# Side-chain replacements in a minibinder against a Burkholderiales DUF1488 protein

The starting design was an 83-residue minibinder with four β-strands, and it did not sit on its target in any well-defined way. That target was a DUF1488 domain-containing protein from Burkholderiales, of which the sequence below may be a single domain.

Target sequence: MSTEAFFHDDSGTVRFWVQLDQGHIGAMVRKETLHYRFHPQGVNDDPLATYRDHAAEIDSAVRRRVAAGSAEPILLRDGDIAPRPGAGTGR

Starting binder: GPRRRIRIRRIFEAVQGVEFVTIEPEEKLTLEEAKKEGLRLARELAKSRIKEGVRPIKVTVYLWDMKTNKMLYVKTFPLEALQ

The predicted pose of the binder on its target:
């Protein structure tokens, strides 16, 4: 979990850093992305608290983007933290 | 002041986008030395990006104690403070 994370009001993103094998990489995730994934029925959910509550999953998504060749800064997309493909249909 | 290994991070915000830059100096620094180094690096970054045609807005400098991962300092420098 990133203890350095914070919410950046102007952009509406949580900004954080993810530990890699060699160093760290900076990343951002929009409050809407967090909301729709983790609190779709919520009102006034706190994006920074949501990041902290789900940091392991979110940091793993950043690591996957890095492994796929994305460069810093990593802006997570809805699909980067969506439930596994097909998991929500017919299950 | 006590000397420690300090991670220096900058978030560079420009018209063209946002850039995160991290450095972890090997030498131990006092907090005041790290603040001076953070500002020096922020100015250097802005100057470099201006030469590439980027239009800076501001740079935020963050300092972390590498042993404890506690944030020691954060300050935002608008463009006029970086020139």
């Amino acid at each position: 979990m990133s203890t350095e994370a914070f919410f950046h009001d102007d952009s509406g993103t949580v900004r954080f850093w993810v530990q890699l094998d060699q160093g760290h990489i900076g990343a951002m995730v929009r409050k809407e992305t967090l909301h729709y994934r983790f609190h779709p029925q919520g009102v006034n959910d706190d994006p920074l608290a949501t990041y902290r509550d789900h940091a392991a999953e979110i940091d793993s998504a950043v690591r996957r983007r890095v492994a796929a060749g994305s460069a810093e800064p990593i802006l997570l997309r809805d699909g980067d933290i969506a439930p596994r493909p097909g998991a929500g249909t017919g299950r | 002041g006590p000397r420690r290994r300090i991670r220096i991070r900058r978030i560079f915000e420009a018209v063209q986008g946002v850039e995160f830059v991290t450095i972890e100096p090997e030498e131990k620094l006092t907090l005041e030395e790290a603040k001076k180094e953070g500002l020096r690096l922020a100015r250097e970054l802005a100057k470099s990006r201006i030469k590439e045609g980027v239009r800076p807005i501001k740079v935020t400098v963050y300092l972390w104690d590498m042993k404890t991962n506690k944030m020691l300092y954060v300050k935002t420098f608008p463009l006029e403070a970086l020139q």

The structures and binding outcomes described here are all computed predictions, with no measurements behind them. Each variant was compared with the parent sequence, meaning the best design up to that point, and every replacement was made in the binder.

## V18→F

Replacing V18 in the second strand with phenylalanine was predicted to weaken binding. A small branched side chain became a bulky ring, but neither design had a dependable placement on the target, so the loss could not be traced to a clash.

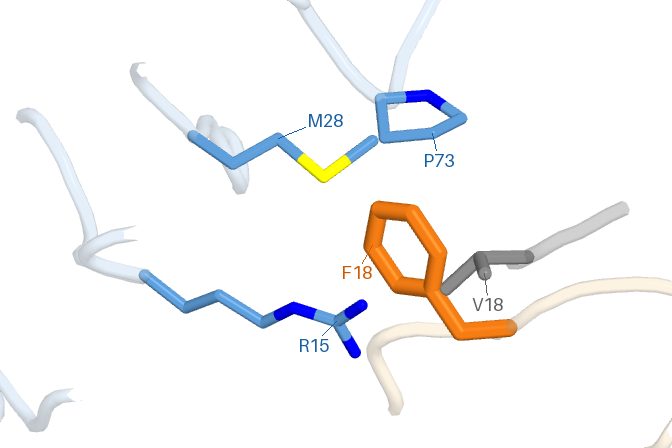
V18→F, with the old side chain in gray, the new one in orange and target residues R15, M28 and P73 in blue. Each close-up shows one of several predicted models, with close polar atoms joined by dashes; the text goes by what most predictions agree on, which may be fewer bonds.

## F20→Y

The F20→Y variant, also in the second strand, scored below the parent sequence. Tyrosine kept the ring and added a hydroxyl, which is costly to bury without a partner, though the docking was too uncertain to show whether that happened.

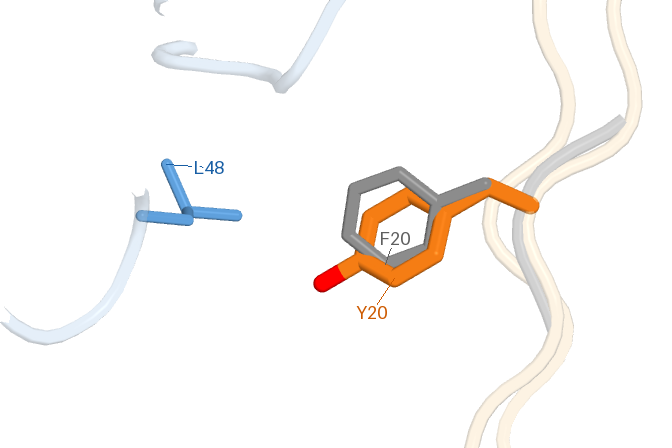
F20→Y with target L48, the old binder superposed on the new pose.

## I11→L

In the first strand, I11→L was expected to hurt. No trustworthy contacts were available to explain this. Leucine lacks the β-branching that suits isoleucine to a strand, which may have mattered.

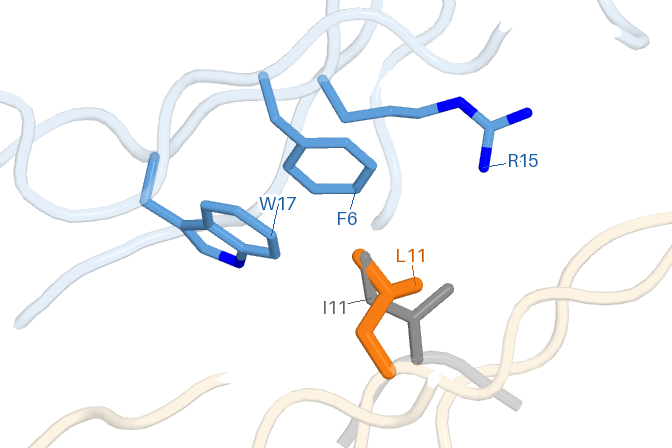
I11→L with target residues F6, R15 and W17.

## R7→M

Methionine in place of R7 gave a poorer predicted binder. The first strand lost a positive charge while keeping a long, flexible side chain, but neither residue could be assigned a target partner.

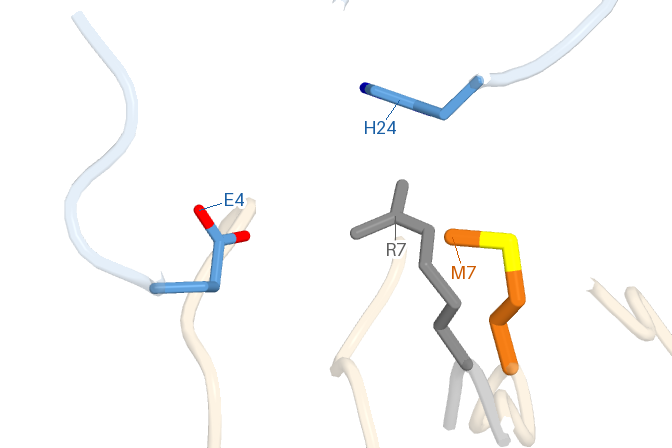
R7→M with target residues E4 and H24.

## F20→W and R55→K

Together, F20→W and R55→K were inferior by the score. One enlarged a ring on the second strand and the other exchanged basic residues in a loop. With the complex still ill-defined, neither could be singled out as the cause.

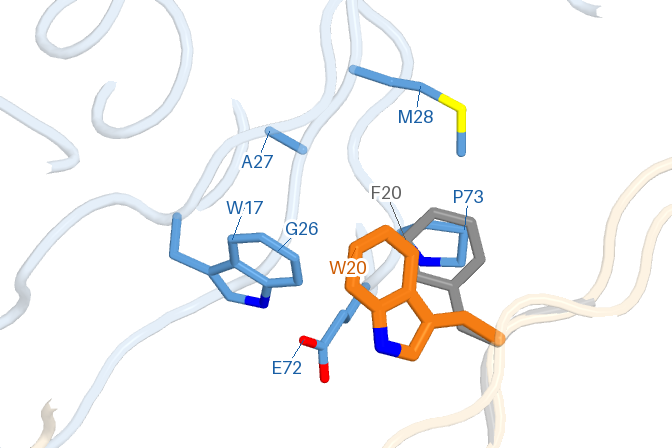
F20→W with target W17, G26, A27, M28, E72 and P73, the old binder overlaid on the new pose.

## W64→K

W64→K, in the third strand, was predicted to weaken binding. It traded a broad aromatic surface for a flexible, positively charged chain, and the binder still found no settled position.

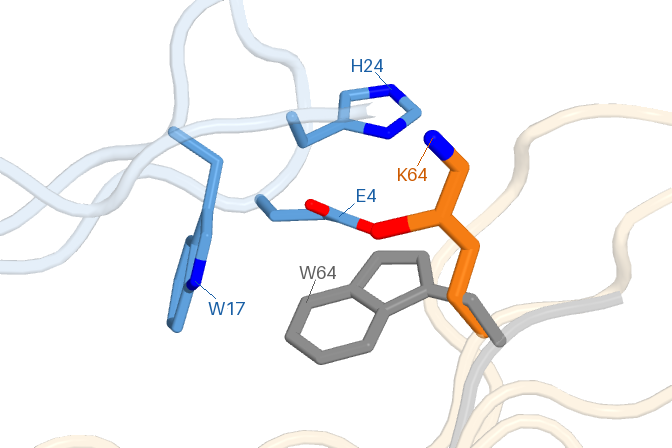
W64→K with target residues E4, W17 and H24.

## R9→F

With phenylalanine replacing R9, the design scored below the parent sequence. This first-strand position gave up both its charge and its side-chain hydrogen bonding, although the models could not show whether the target had used either.

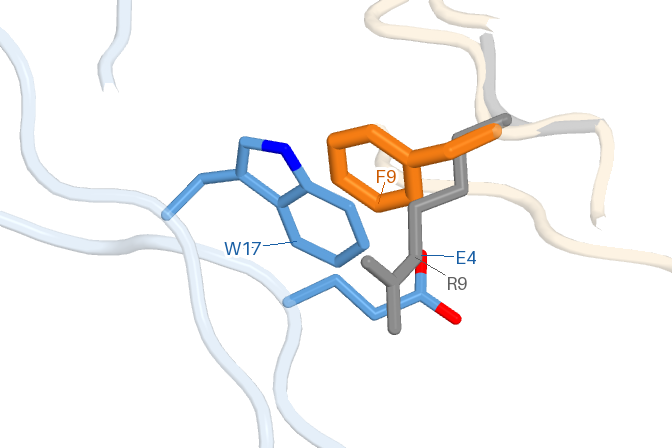
R9→F with target E4 and W17, the old binder superposed on the new pose.

## F20→K and W64→Y

The combination of F20→K and W64→Y was expected to hurt. Both replacements reduced the aromatic surface on the strands, but their effects could not be separated, and the binding geometry remained unresolved.

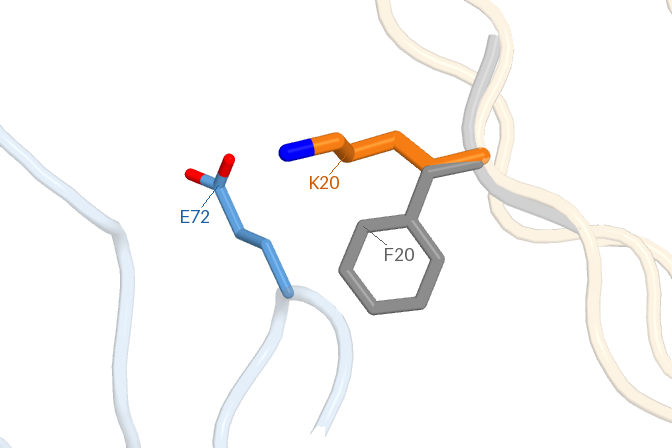
F20→K with target E72, the old binder aligned to the new pose.

## E13→N

Asparagine in place of E13 was inferior by the score. This first-strand side chain became shorter and lost its negative charge, with no reliable interface in which to judge either change.

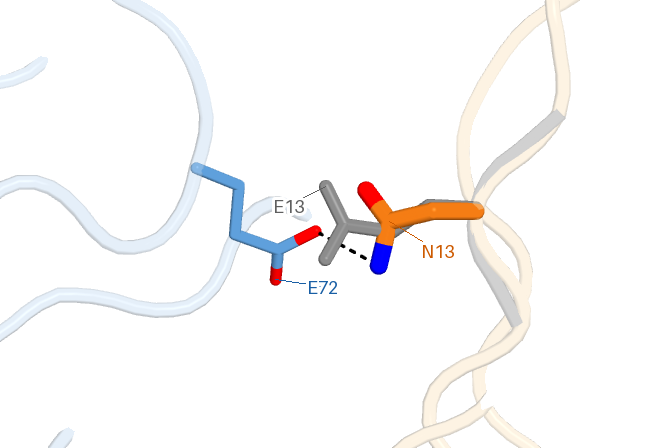
E13→N with target E72, the old binder overlaid on the new pose.

## E13→Q

E13→Q likewise made a poorer predicted binder. Glutamine preserved the length of glutamate, so the two amide variants together hinted that the charge was useful, an inference made without dependable contacts.

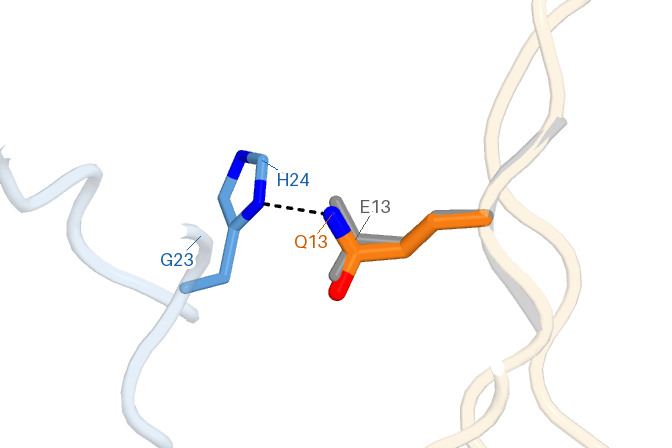
E13→Q with target G23 and H24, the old binder superposed on the new pose.

## E19→V and T22→S

The second-strand pair E19→V and T22→S scored below the parent sequence. One added a β-branched residue and the other removed one. The docking stayed doubtful and offered no explanation.

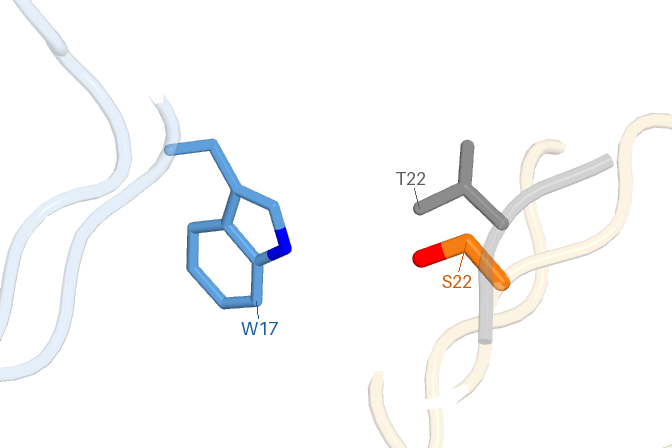
T22→S with target residue W17.

## R9→I

R9→I was predicted to weaken binding. Both an aromatic and an aliphatic residue had now fared worse than arginine, suggesting that its charge or reach mattered, though no partner could be identified in these models.

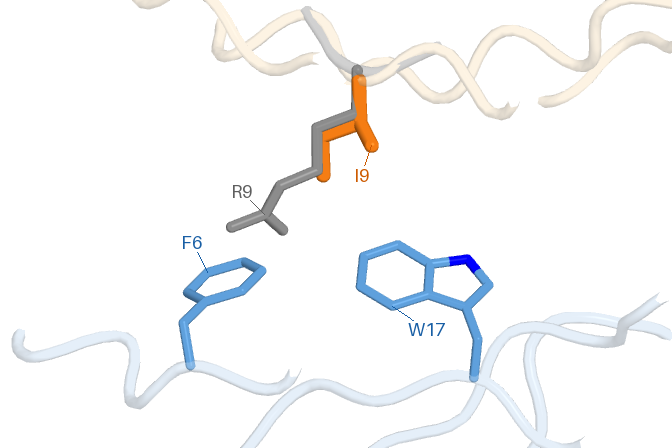
R9→I with target F6 and W17, the old binder aligned to the new pose.

## F20→M

Changing F20 to methionine was expected to hurt. The position stayed hydrophobic but lost its flat ring, and the binder's placement was again unreliable. The starting design remained the parent sequence.

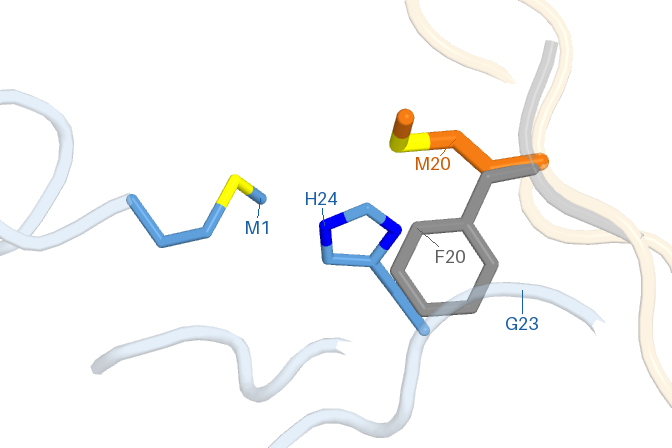
F20→M with target M1, G23 and H24, the old binder overlaid on the new pose.

## E13→D and Y62→V

The variant carrying E13→D and Y62→V scored far above the parent sequence. Where there had been no credible docking, there was now a defined interface. Binder D13 formed a salt bridge with target R15, and binder V62, in the third strand, rested against target F6 and W17.

Aspartate kept the charge that the amide variants had lost, on a shorter side chain. Valine favors strands, and it may have fitted against the two target rings where tyrosine was too bulky. Neither replacement was tried alone, so the gain belonged to the pair, and both were carried forward.

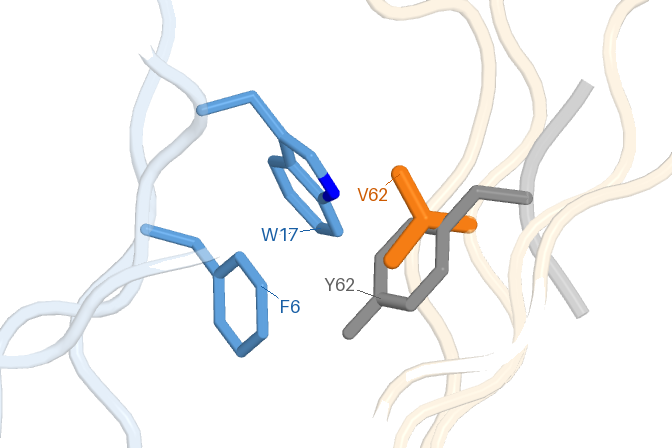
Y62→V with target residues F6 and W17.

## F20→M alongside D13 and V62

On the new parent sequence, F20→M produced a far poorer predicted binder. Binder F20 had lain against target W17, G26, M28, E72 and P73. Methionine retained most of these neighbors but lost E72, and a new contact between binder V18 and target P73 did not compensate.

A glycine in a strand, like target G26, can leave a shallow hollow, and a rigid ring probably covered this one better than a flexible chain. Tyrosine had also scored lower in the starting background, so the preference seemed to be for phenylalanine in particular. F20 was kept.

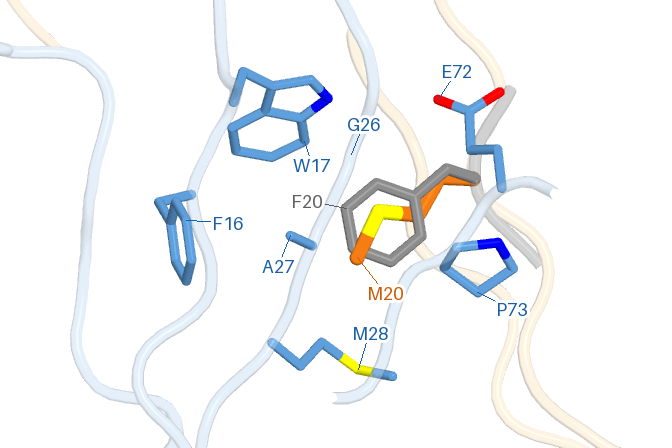
F20→M with target residues F16, W17, G26, A27, M28, E72 and P73.

## K58→S

K58→S, in the third strand, was predicted to strengthen binding greatly. Binder K58 had leaned on target D10 and formed a salt bridge with it, whereas serine only grazed target H8.

The contacts did not explain the gain, since an apparently favorable interaction disappeared. Exposed salt bridges often contribute little, and removing the long lysine may have let the surfaces settle together more easily, but that was conjecture. S58 joined the parent sequence.

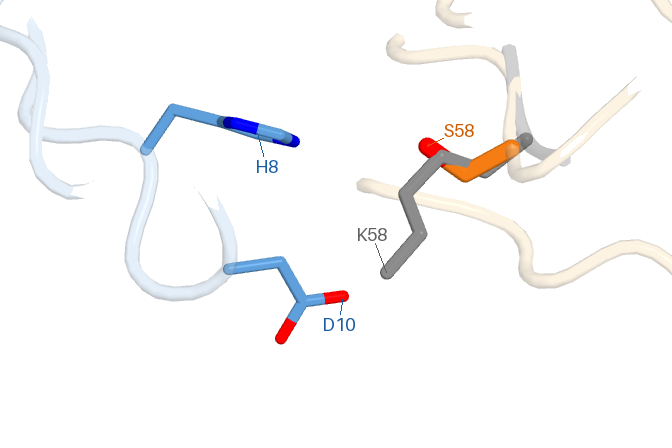
K58→S with target residues H8 and D10.

## W64→S

Serine in place of W64 was expected to help. The tryptophan had lain against target E4 and W17. Serine gave up W17 but stayed in contact with E4 and formed a hydrogen bond to it. Elsewhere, binder R7 gained a salt bridge with target E4, and binder N69 gained a backbone hydrogen bond to target T3.

A small hydroxyl-bearing residue plausibly let this N-terminal stretch of the target approach more closely. The larger lysine and tyrosine had appeared here in lower-scoring variants, although both were tried before the binder had a defined position, and tyrosine only together with F20→K. S64 was retained.

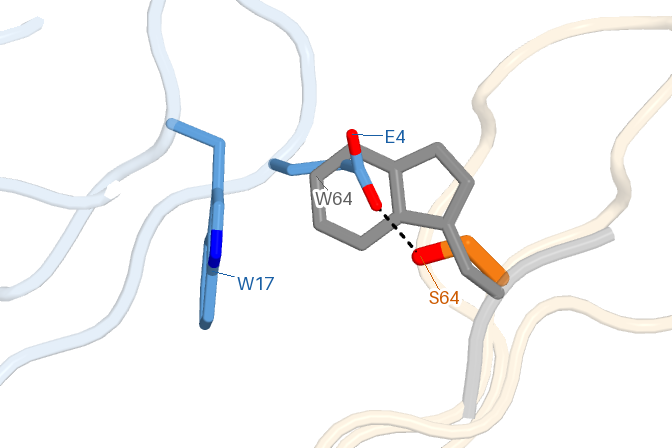
W64→S with target residues E4 and W17.

## E13→D, K58→S, Y62→V and W64→S together

The best design combined these four replacements. It scored far above the starting design, and its interface was predicted with confidence.

Final binder: GPRRRIRIRRIFDAVQGVEFVTIEPEEKLTLEEAKKEGLRLARELAKSRIKEGVRPISVTVVLSDMKTNKMLYVKTFPLEALQ

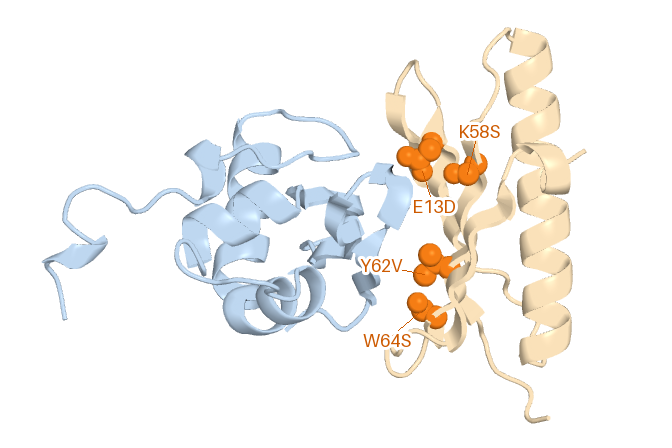
The whole final complex, with the target in pale blue, the binder in pale orange and the side chains that differ from the start as orange spheres.

The predictions favored a binder that covered the hydrophobic face of the target's strands, centered on F6 and W17, with compact β-branched side chains. Binder I11 and V62 met both rings, while T60 and V74 added to the cover over target F6. Nearby, binder F20 spanned the patch from target W17 and G26 to M28, E72 and P73, and binder V18 also touched target M28.

Around this core, the favored polar residues complemented the target's charges. Binder D13 paired with target R15. Target E4 received salt bridges from binder R7 and R9 and a hydrogen bond from S64, while the binder loop bearing N69 and M71 lay along target T3 to A5. Several of these positions, including T60, N69, M71 and V74, were never varied, so their roles rested on the modelled structure alone.

The clearest thing to avoid was trading the phenyl ring at binder position 20 for methionine. Less securely, because those variants lacked a defined docking, the predictions disfavored removing the charges at positions 7, 9 and 13, placing leucine at 11 or placing phenylalanine at 18. Along the third strand they favored small residues, with serine at 58 and 64 and valine at 62 in company with D13, even where a larger side chain had offered a salt bridge or an aromatic contact.